# Side-chain requirements for a minibinder against Replication factor A3

A surface that mixes hydrocarbon with charge poses two problems at once: a binder must shield the nonpolar groups from water while leaving the charged ones solvated or paired. The site examined here, on Replication factor A3 from Tremellomycetes, was of this kind, with a largely aliphatic helical face bordered by loops and charged residues. Variants of a 66-residue helical minibinder were compared in successive steps, each against the best design up to that point, termed the reference. All structures and effects on binding were computed rather than measured, and may be in error.

Target sequence: MSRLGPEPRINSRLLSQFKGQTVRLTVKVVKLNGDTATVEASDGGPIGVVLPRDIHIEDPFVELIALVKDDLSVRALTNINLGKNIDMKAVDALVTLSNSSKGVGVLC

Starting binder sequence: SKDEEEIKIAKKMMKRLASLGGVSIMNYLVNLEDQGKEEEVKEAFRKNPFYFYLFFQIYKFLKSFQ

This is the structural model for those sequences.
Amino acid sequence: MSRLGPEPRINSRLLSQFKGQTVRLTVKVVKLNGDTATVEASDGGPIGVVLPRDIHIEDPFVELIALVKDDLSVRALTNINLGKNIDMKAVDALVTLSNSSKGVGVLC
Amino acid sequence: SKDEEEIKIAKKMMKRLASLGGVSIMNYLVNLEDQGKEEEVKEAFRKNPFYFYLFFQIYKFLKSFQ
Repeated sequence: MSRLGPEPRINSRLLSQFKGQTVRLTVKVVKLNGDTATVEASDGGPIGVVLPRDIHIEDPFVELIALVKDDLSVRALTNINLGKNIDMKAVDALVTLSNSSKGVGVLC
Repeated sequence: SKDEEEIKIAKKMMKRLASLGGVSIMNYLVNLEDQGKEEEVKEAFRKNPFYFYLFFQIYKFLKSFQ
């Protein structure tokens, strides 16, 4: 399954509004358990992640393109390793602004 | 108003990034874009991609109110 455009950037509080959609998440990896992970979204909320075999998480902070499942866990489709030091409060402000009426279509 | 709340959020984001040395980066990006130096802005993103990406998003959002 491929994605062709900028996915909406969300956090854990927004997951329920995006069920069945592919989204962009900036997360801190908390725990890795083989083909699953527990991550912390930009708002601090925990998210369960299903990791297909082609997803290689190498950093504590990553960006995920992921499908939101009905149980509000996500299935990772793509990851980008972001290094060791990301200001998640700044990311969460971006989430809020990019989902605002003025930010939609401009920010991602 | 809704615009005032969104501007407040953007300014809070800027303040947090400034505590990490972000004010210097923000001033650099603003000066480059104001002078039509878009390629230098892109090159700065290549060197420090995610933090410059965040600064550029703040700048772009605030500029939309001008």

## 1. p.Arg16Glu

With p.Arg16Glu, predicted affinity was lower than for the starting design. The substitution reversed a charge in binder helix 1. Neither design could be placed reliably on the target, so no contact could explain the difference, and the start remained the reference.

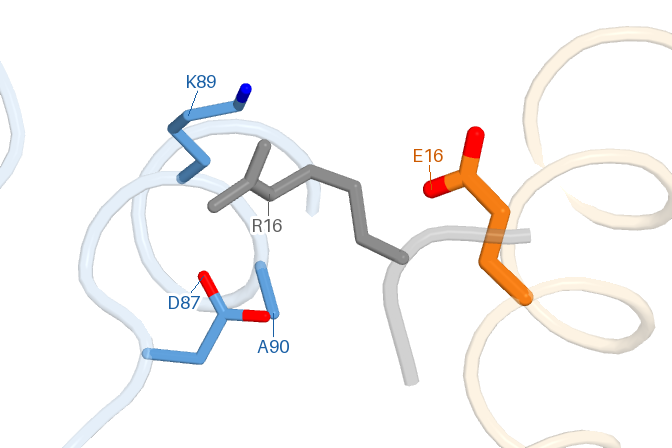
Close-up of p.Arg16Glu, with the old side chain in gray, the new one in orange and target Asp87, Lys89 and Ala90 in blue. Here and below, any dashes link polar atoms that lie close in one sampled model; the text goes by what most predictions agree on, which may be fewer bonds.

## 2. p.Arg16Asn

The substitution p.Arg16Asn was predicted to weaken binding and was discarded. The binding geometry was again uncertain. Since a neutral amide also fell short, the loss of arginine's charge or reach may have mattered in both steps.

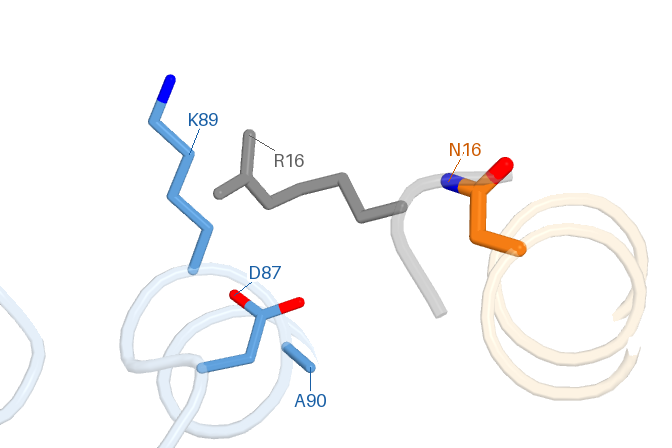
The p.Arg16Asn substitution beside target Asp87, Lys89 and Ala90.

## 3. p.Gln57Met + p.Phe61Glu

Together, p.Gln57Met + p.Phe61Glu were predicted to destabilize the complex, and neither was kept. In binder helix 4, an amide became a thioether and an aromatic ring became a carboxylate. Without dependable structures or single variants, the penalty could not be assigned to either.

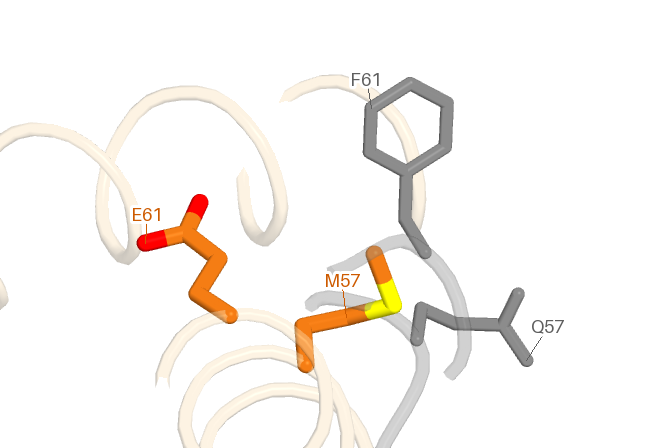
The p.Gln57Met + p.Phe61Glu pair, with the old binder laid onto the new pose and no target residue near enough to draw.

## 4. p.Ala10Ile + p.Leu54Ile

Predicted affinity was lower for p.Ala10Ile + p.Leu54Ile, leaving the reference unchanged. The pair put β-branched side chains into binder helices 1 and 4. Isoleucine generally suits helices less well than alanine or leucine, which may have contributed, but no reliable interface was available to interpret.

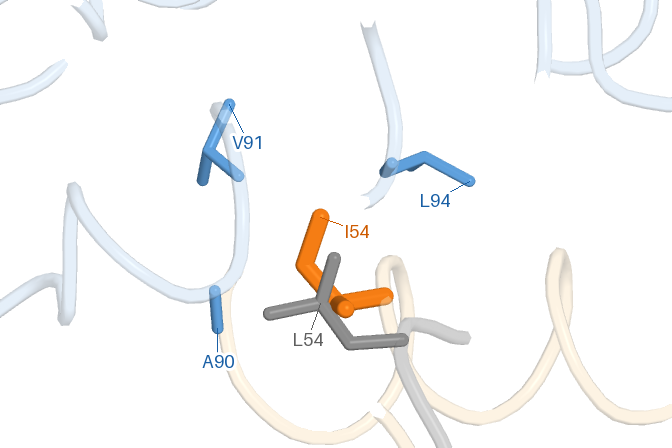
The p.Leu54Ile substitution with target Ala90, Val91 and Leu94.

## 5. p.Ile9Leu

In binder helix 1, p.Ile9Leu was predicted to strengthen binding, and the variant became the reference. Whereas the start had no well-defined placement, this design did, with Leu9 lying against target Ala93, Thr96 and Leu97. The two side chains are isomers, so shape was the likely cause: moving the branch away from the backbone may have favored both the binder's helix and its fit to the target's.

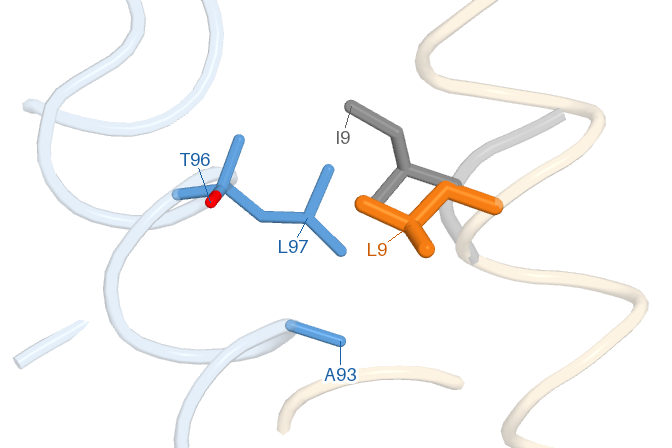
The p.Ile9Leu substitution beside target Ala93, Thr96 and Leu97.

## 6. p.Phe50Asn

Predicted affinity was far lower after p.Phe50Asn, which was rejected. In the reference, Phe50 of binder helix 4 rested on a patch formed by target Thr26, Leu82, Ile86 and Val91, whereas the variant had no clear binding mode. A small polar amide was presumably a poor cover for this mostly hydrophobic surface.

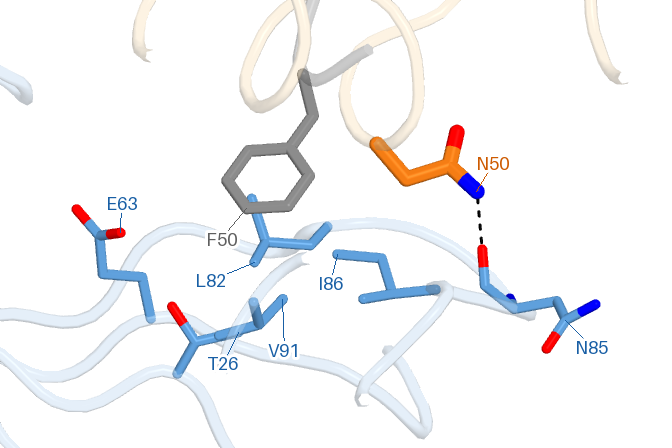
The p.Phe50Asn substitution among target Thr26, Glu63, Leu82, Asn85, Ile86 and Val91.

## 7. p.Phe50Leu + p.Gln57Asn

The pair p.Phe50Leu + p.Gln57Asn was predicted to destabilize the complex greatly and was set aside. Both helix 4 side chains became smaller, and the binder's placement became uncertain. Leucine offered less surface to the patch around target Ile86, while asparagine, one methylene shorter than glutamine, might not have reached target Leu94 and Leu107 as Gln57 had. Either change could have been responsible.

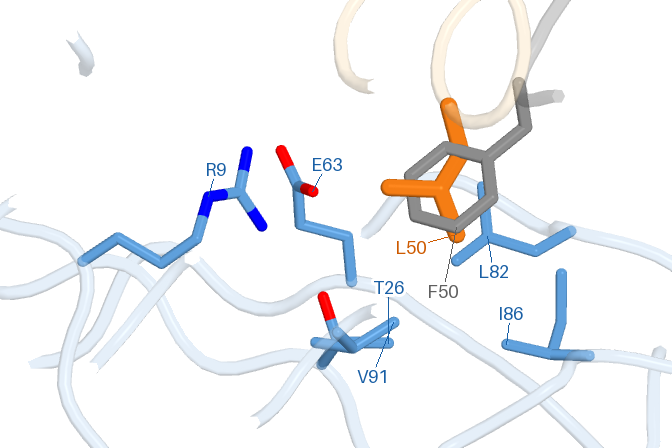
The p.Phe50Leu substitution with target Arg9, Thr26, Glu63, Leu82, Ile86 and Val91.

## 8. p.Arg16Tyr + p.Phe65Asp

Combining p.Arg16Tyr + p.Phe65Asp was predicted to weaken binding sharply, so the reference stood. Binder Arg16 had formed a salt bridge with target Asp87 and lain against Lys89, while Phe65, near the end of helix 4, had contacted target Lys102. The variant gave no trustworthy arrangement. Losing the ion pair or the ring could have been costly, and any attraction between the new aspartate and Lys102 evidently did not compensate.

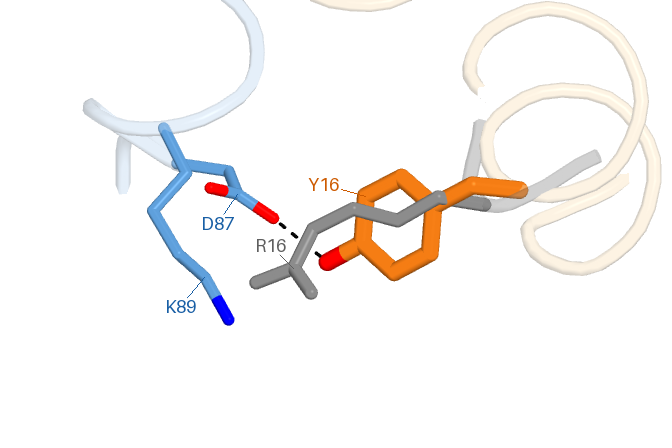
The p.Arg16Tyr substitution beside target Asp87 and Lys89.

## 9. p.Arg16Pro

For p.Arg16Pro, predicted affinity was much lower, and the variant was dropped. Its orientation on the target was unresolved. Proline could not supply the salt bridge to target Asp87 and, lacking a backbone amide hydrogen, may also have distorted binder helix 1.

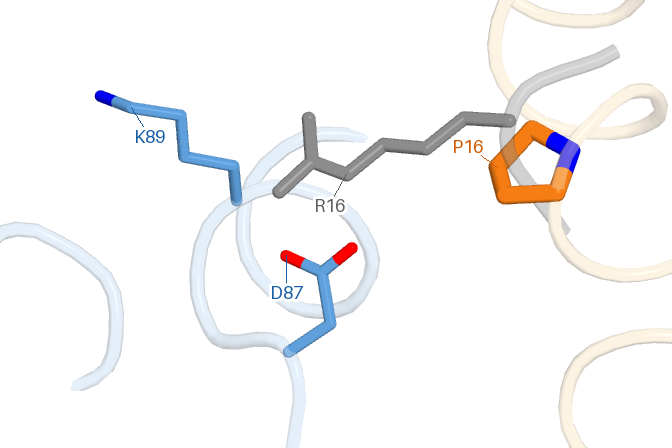
The p.Arg16Pro substitution with target Asp87 and Lys89.

## 10. p.Arg16Ser

The substitution p.Arg16Ser was predicted to destabilize the complex severely and was not retained. The contacts with target Asp87 and Lys89 again gave way to an ill-defined interface. Serine disturbs a helix much less than proline, so the simplest inference was that every replacement at binder position 16 suffered from the same lack of a long, positively charged side chain.

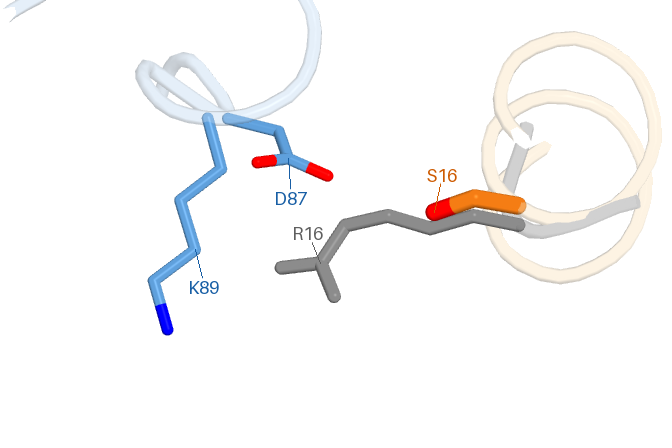
The p.Arg16Ser substitution near target Asp87 and Lys89.

## 11. p.Ile58Phe

Predicted affinity was higher with p.Ile58Phe, which joined Leu9 in the reference. Ile58, in binder helix 4, had only grazed target Leu97, whereas phenylalanine spread across Ala90, Ala93, Leu94 and Leu97. The small target alanines probably left room that a broad ring filled more completely. Binder Gln57 also gained a hydrogen bond to the backbone of target Cys108.

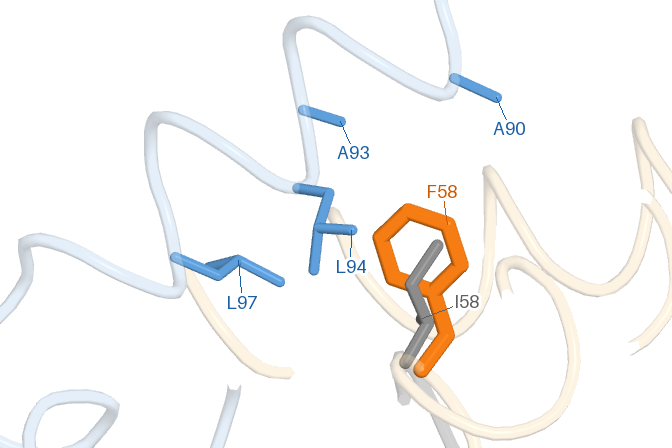
The p.Ile58Phe substitution with target Ala90, Ala93, Leu94 and Leu97.

## 12. p.Glu5Lys + p.Tyr28Phe

The pair p.Glu5Lys + p.Tyr28Phe left predicted affinity essentially unchanged and was not adopted. Neither position, in binder helices 1 and 2 respectively, touched the target consistently before or after. This probably explained why a charge reversal and the removal of a hydroxyl were tolerated together.

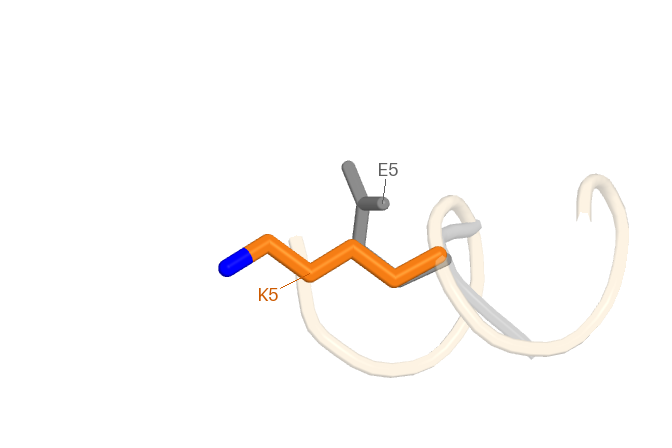
The p.Glu5Lys substitution, with no target residue close enough to draw.

## 13. p.Leu54Trp

In binder helix 4, p.Leu54Trp was predicted to weaken binding greatly, and leucine was kept. Leu54 had touched target Val91, while tryptophan reached Thr26, Ile86 and Leu94 as well. However, binder Phe50 lost its contacts with target Thr26 and Val91, and binder Tyr53 lost its hydrogen bond to target Arg9. The bulky indole appeared to crowd its neighbors, broadening its own contacts at the expense of the interface as a whole.

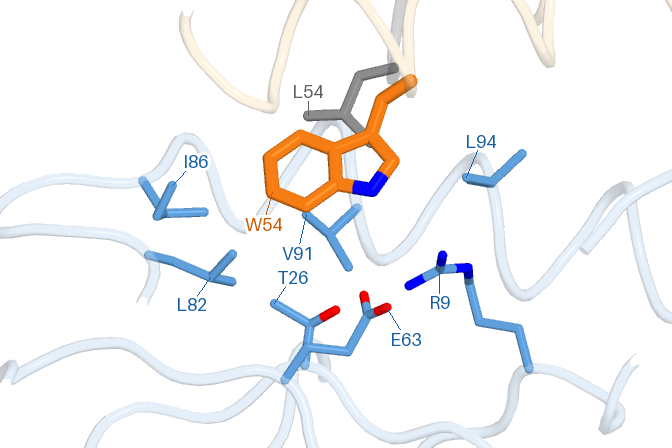
The p.Leu54Trp substitution among target Arg9, Thr26, Glu63, Leu82, Ile86, Val91 and Leu94.

## 14. p.Phe50Leu + p.Ser64Gln

With p.Phe50Leu + p.Ser64Gln, predicted affinity was about the same, and the reference was retained. Leu50 kept target Ile86 but gave up Thr26, Leu82 and Val91. Farther along helix 4, Gln64 hydrogen-bonded to the backbone of target Lys102 and touched Val106, both already partners of Ser64.

Elsewhere, binder Asp3 gained a salt bridge with target Lys102, and binder Leu54 reached target Ala90. Binder Tyr53 exchanged its interactions with target Arg9 for contact with Cys108, and binder Leu20 left target Asp87. These shifts may have balanced out. The result also cast suspicion on p.Gln57Asn in step 7, although both the reference and the accompanying substitution differed.

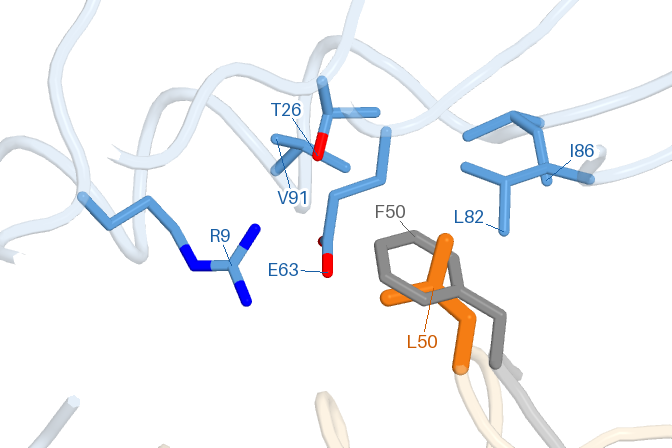
The p.Phe50Leu substitution beside target Arg9, Thr26, Glu63, Leu82, Ile86 and Val91.

## 15. p.Tyr51His

The substitution p.Tyr51His was predicted to stabilize the complex and was carried forward. Neither tyrosine nor the smaller histidine made persistent contact with the target from this helix 4 position. Binder Leu20 lost contact with target Asp87, as did binder Phe50 with target Thr26 and Val91, so the contacts did not explain the gain.

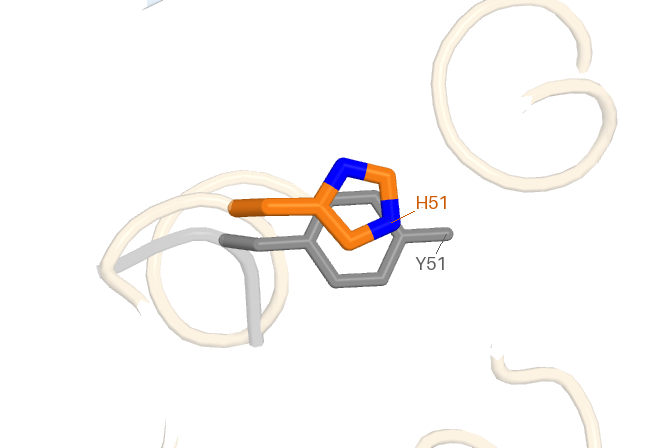
The p.Tyr51His substitution, with no target residue near enough to show.

## 16. p.Phe50Asp

Predicted affinity was lower for p.Phe50Asp, which was not kept. The ring's contacts with target Leu82 and Ile86 were replaced by a salt bridge to target Arg3. Binder Tyr53 also met that arginine, and binder Leu17 reached target Asp87. The ion pair apparently did not repay the loss of hydrophobic burial, consistent with the poor result for asparagine at this position.

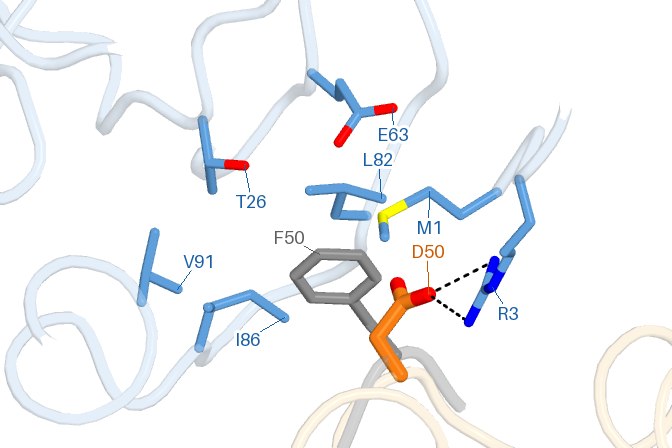
The p.Phe50Asp substitution with target Met1, Arg3, Thr26, Glu63, Leu82, Ile86 and Val91.

## 17. p.Gly21Ala + p.Glu33Leu

Jointly, p.Gly21Ala + p.Glu33Leu were predicted to strengthen binding, and both entered the reference. Neither position, in binder helices 1 and 2 respectively, engaged the target steadily in either design. Elsewhere, binder Leu20 regained target Asp87, binder Phe50 regained target Thr26, and the binder loop residue Asn48 formed a hydrogen bond to the backbone of target Asn85. Binder Lys60 lost contact with target Val106. The effect was probably indirect, perhaps through firmer helices, and could not be credited to either substitution alone.

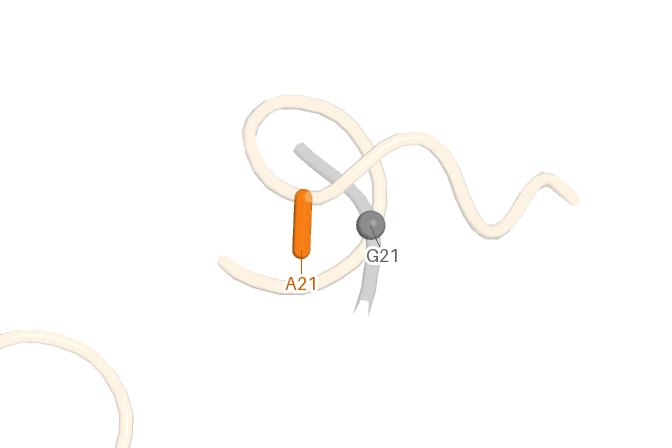
The p.Gly21Ala substitution, with no target residue close enough to appear.

## The preferred design and the requirements of the site

The design from step 17 ranked best overall, with a predicted affinity far higher than that of the start. It carried p.Ile9Leu + p.Gly21Ala + p.Glu33Leu + p.Tyr51His + p.Ile58Phe.

Final binder sequence: SKDEEEIKLAKKMMKRLASLAGVSIMNYLVNLLDQGKEEEVKEAFRKNPFHFYLFFQFYKFLKSFQ

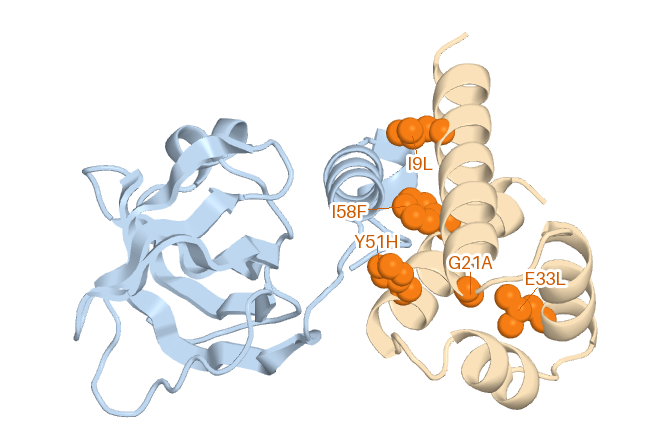
The whole final complex, with the target in pale blue, the binder in pale orange and side chains that differ from the start as orange spheres.

The predictions favored a fitted nonpolar surface, built from binder helices 1 and 4, over the target helix from Ala90 to Leu97. Leucine was preferred at binder position 9 and phenylalanine at 58, with Met13 and Leu17 also in contact. Position 54 suited a moderately sized leucine against target Val91 and Leu94. Position 50 called for a hydrophobic residue near target Leu82 and Ile86, with phenylalanine retained and leucine tolerated in one pairing. Binder Phe61, Ser64 and Phe65 extended the interface around target Lys102, although none was varied alone.

Around this core, the models favored arginine at binder position 16, paired with target Asp87. In the final complex, binder His51 also touched target Ile86 and hydrogen-bonded to the backbone of Asp87, contacts not seen when it was introduced. Further hydrogen bonds linked binder Asn48 to the backbone of target Asn85, binder Tyr53 to target Arg9, and both Tyr53 and Gln57 to the backbone of target Cys108. Alanine at binder position 21 and leucine at 33 were favored as a pair, despite lying outside the contact surface. The predictions argued against replacing binder Arg16, placing a small polar or acidic residue at 50, enlarging 54 to tryptophan and, less certainly, shortening Gln57.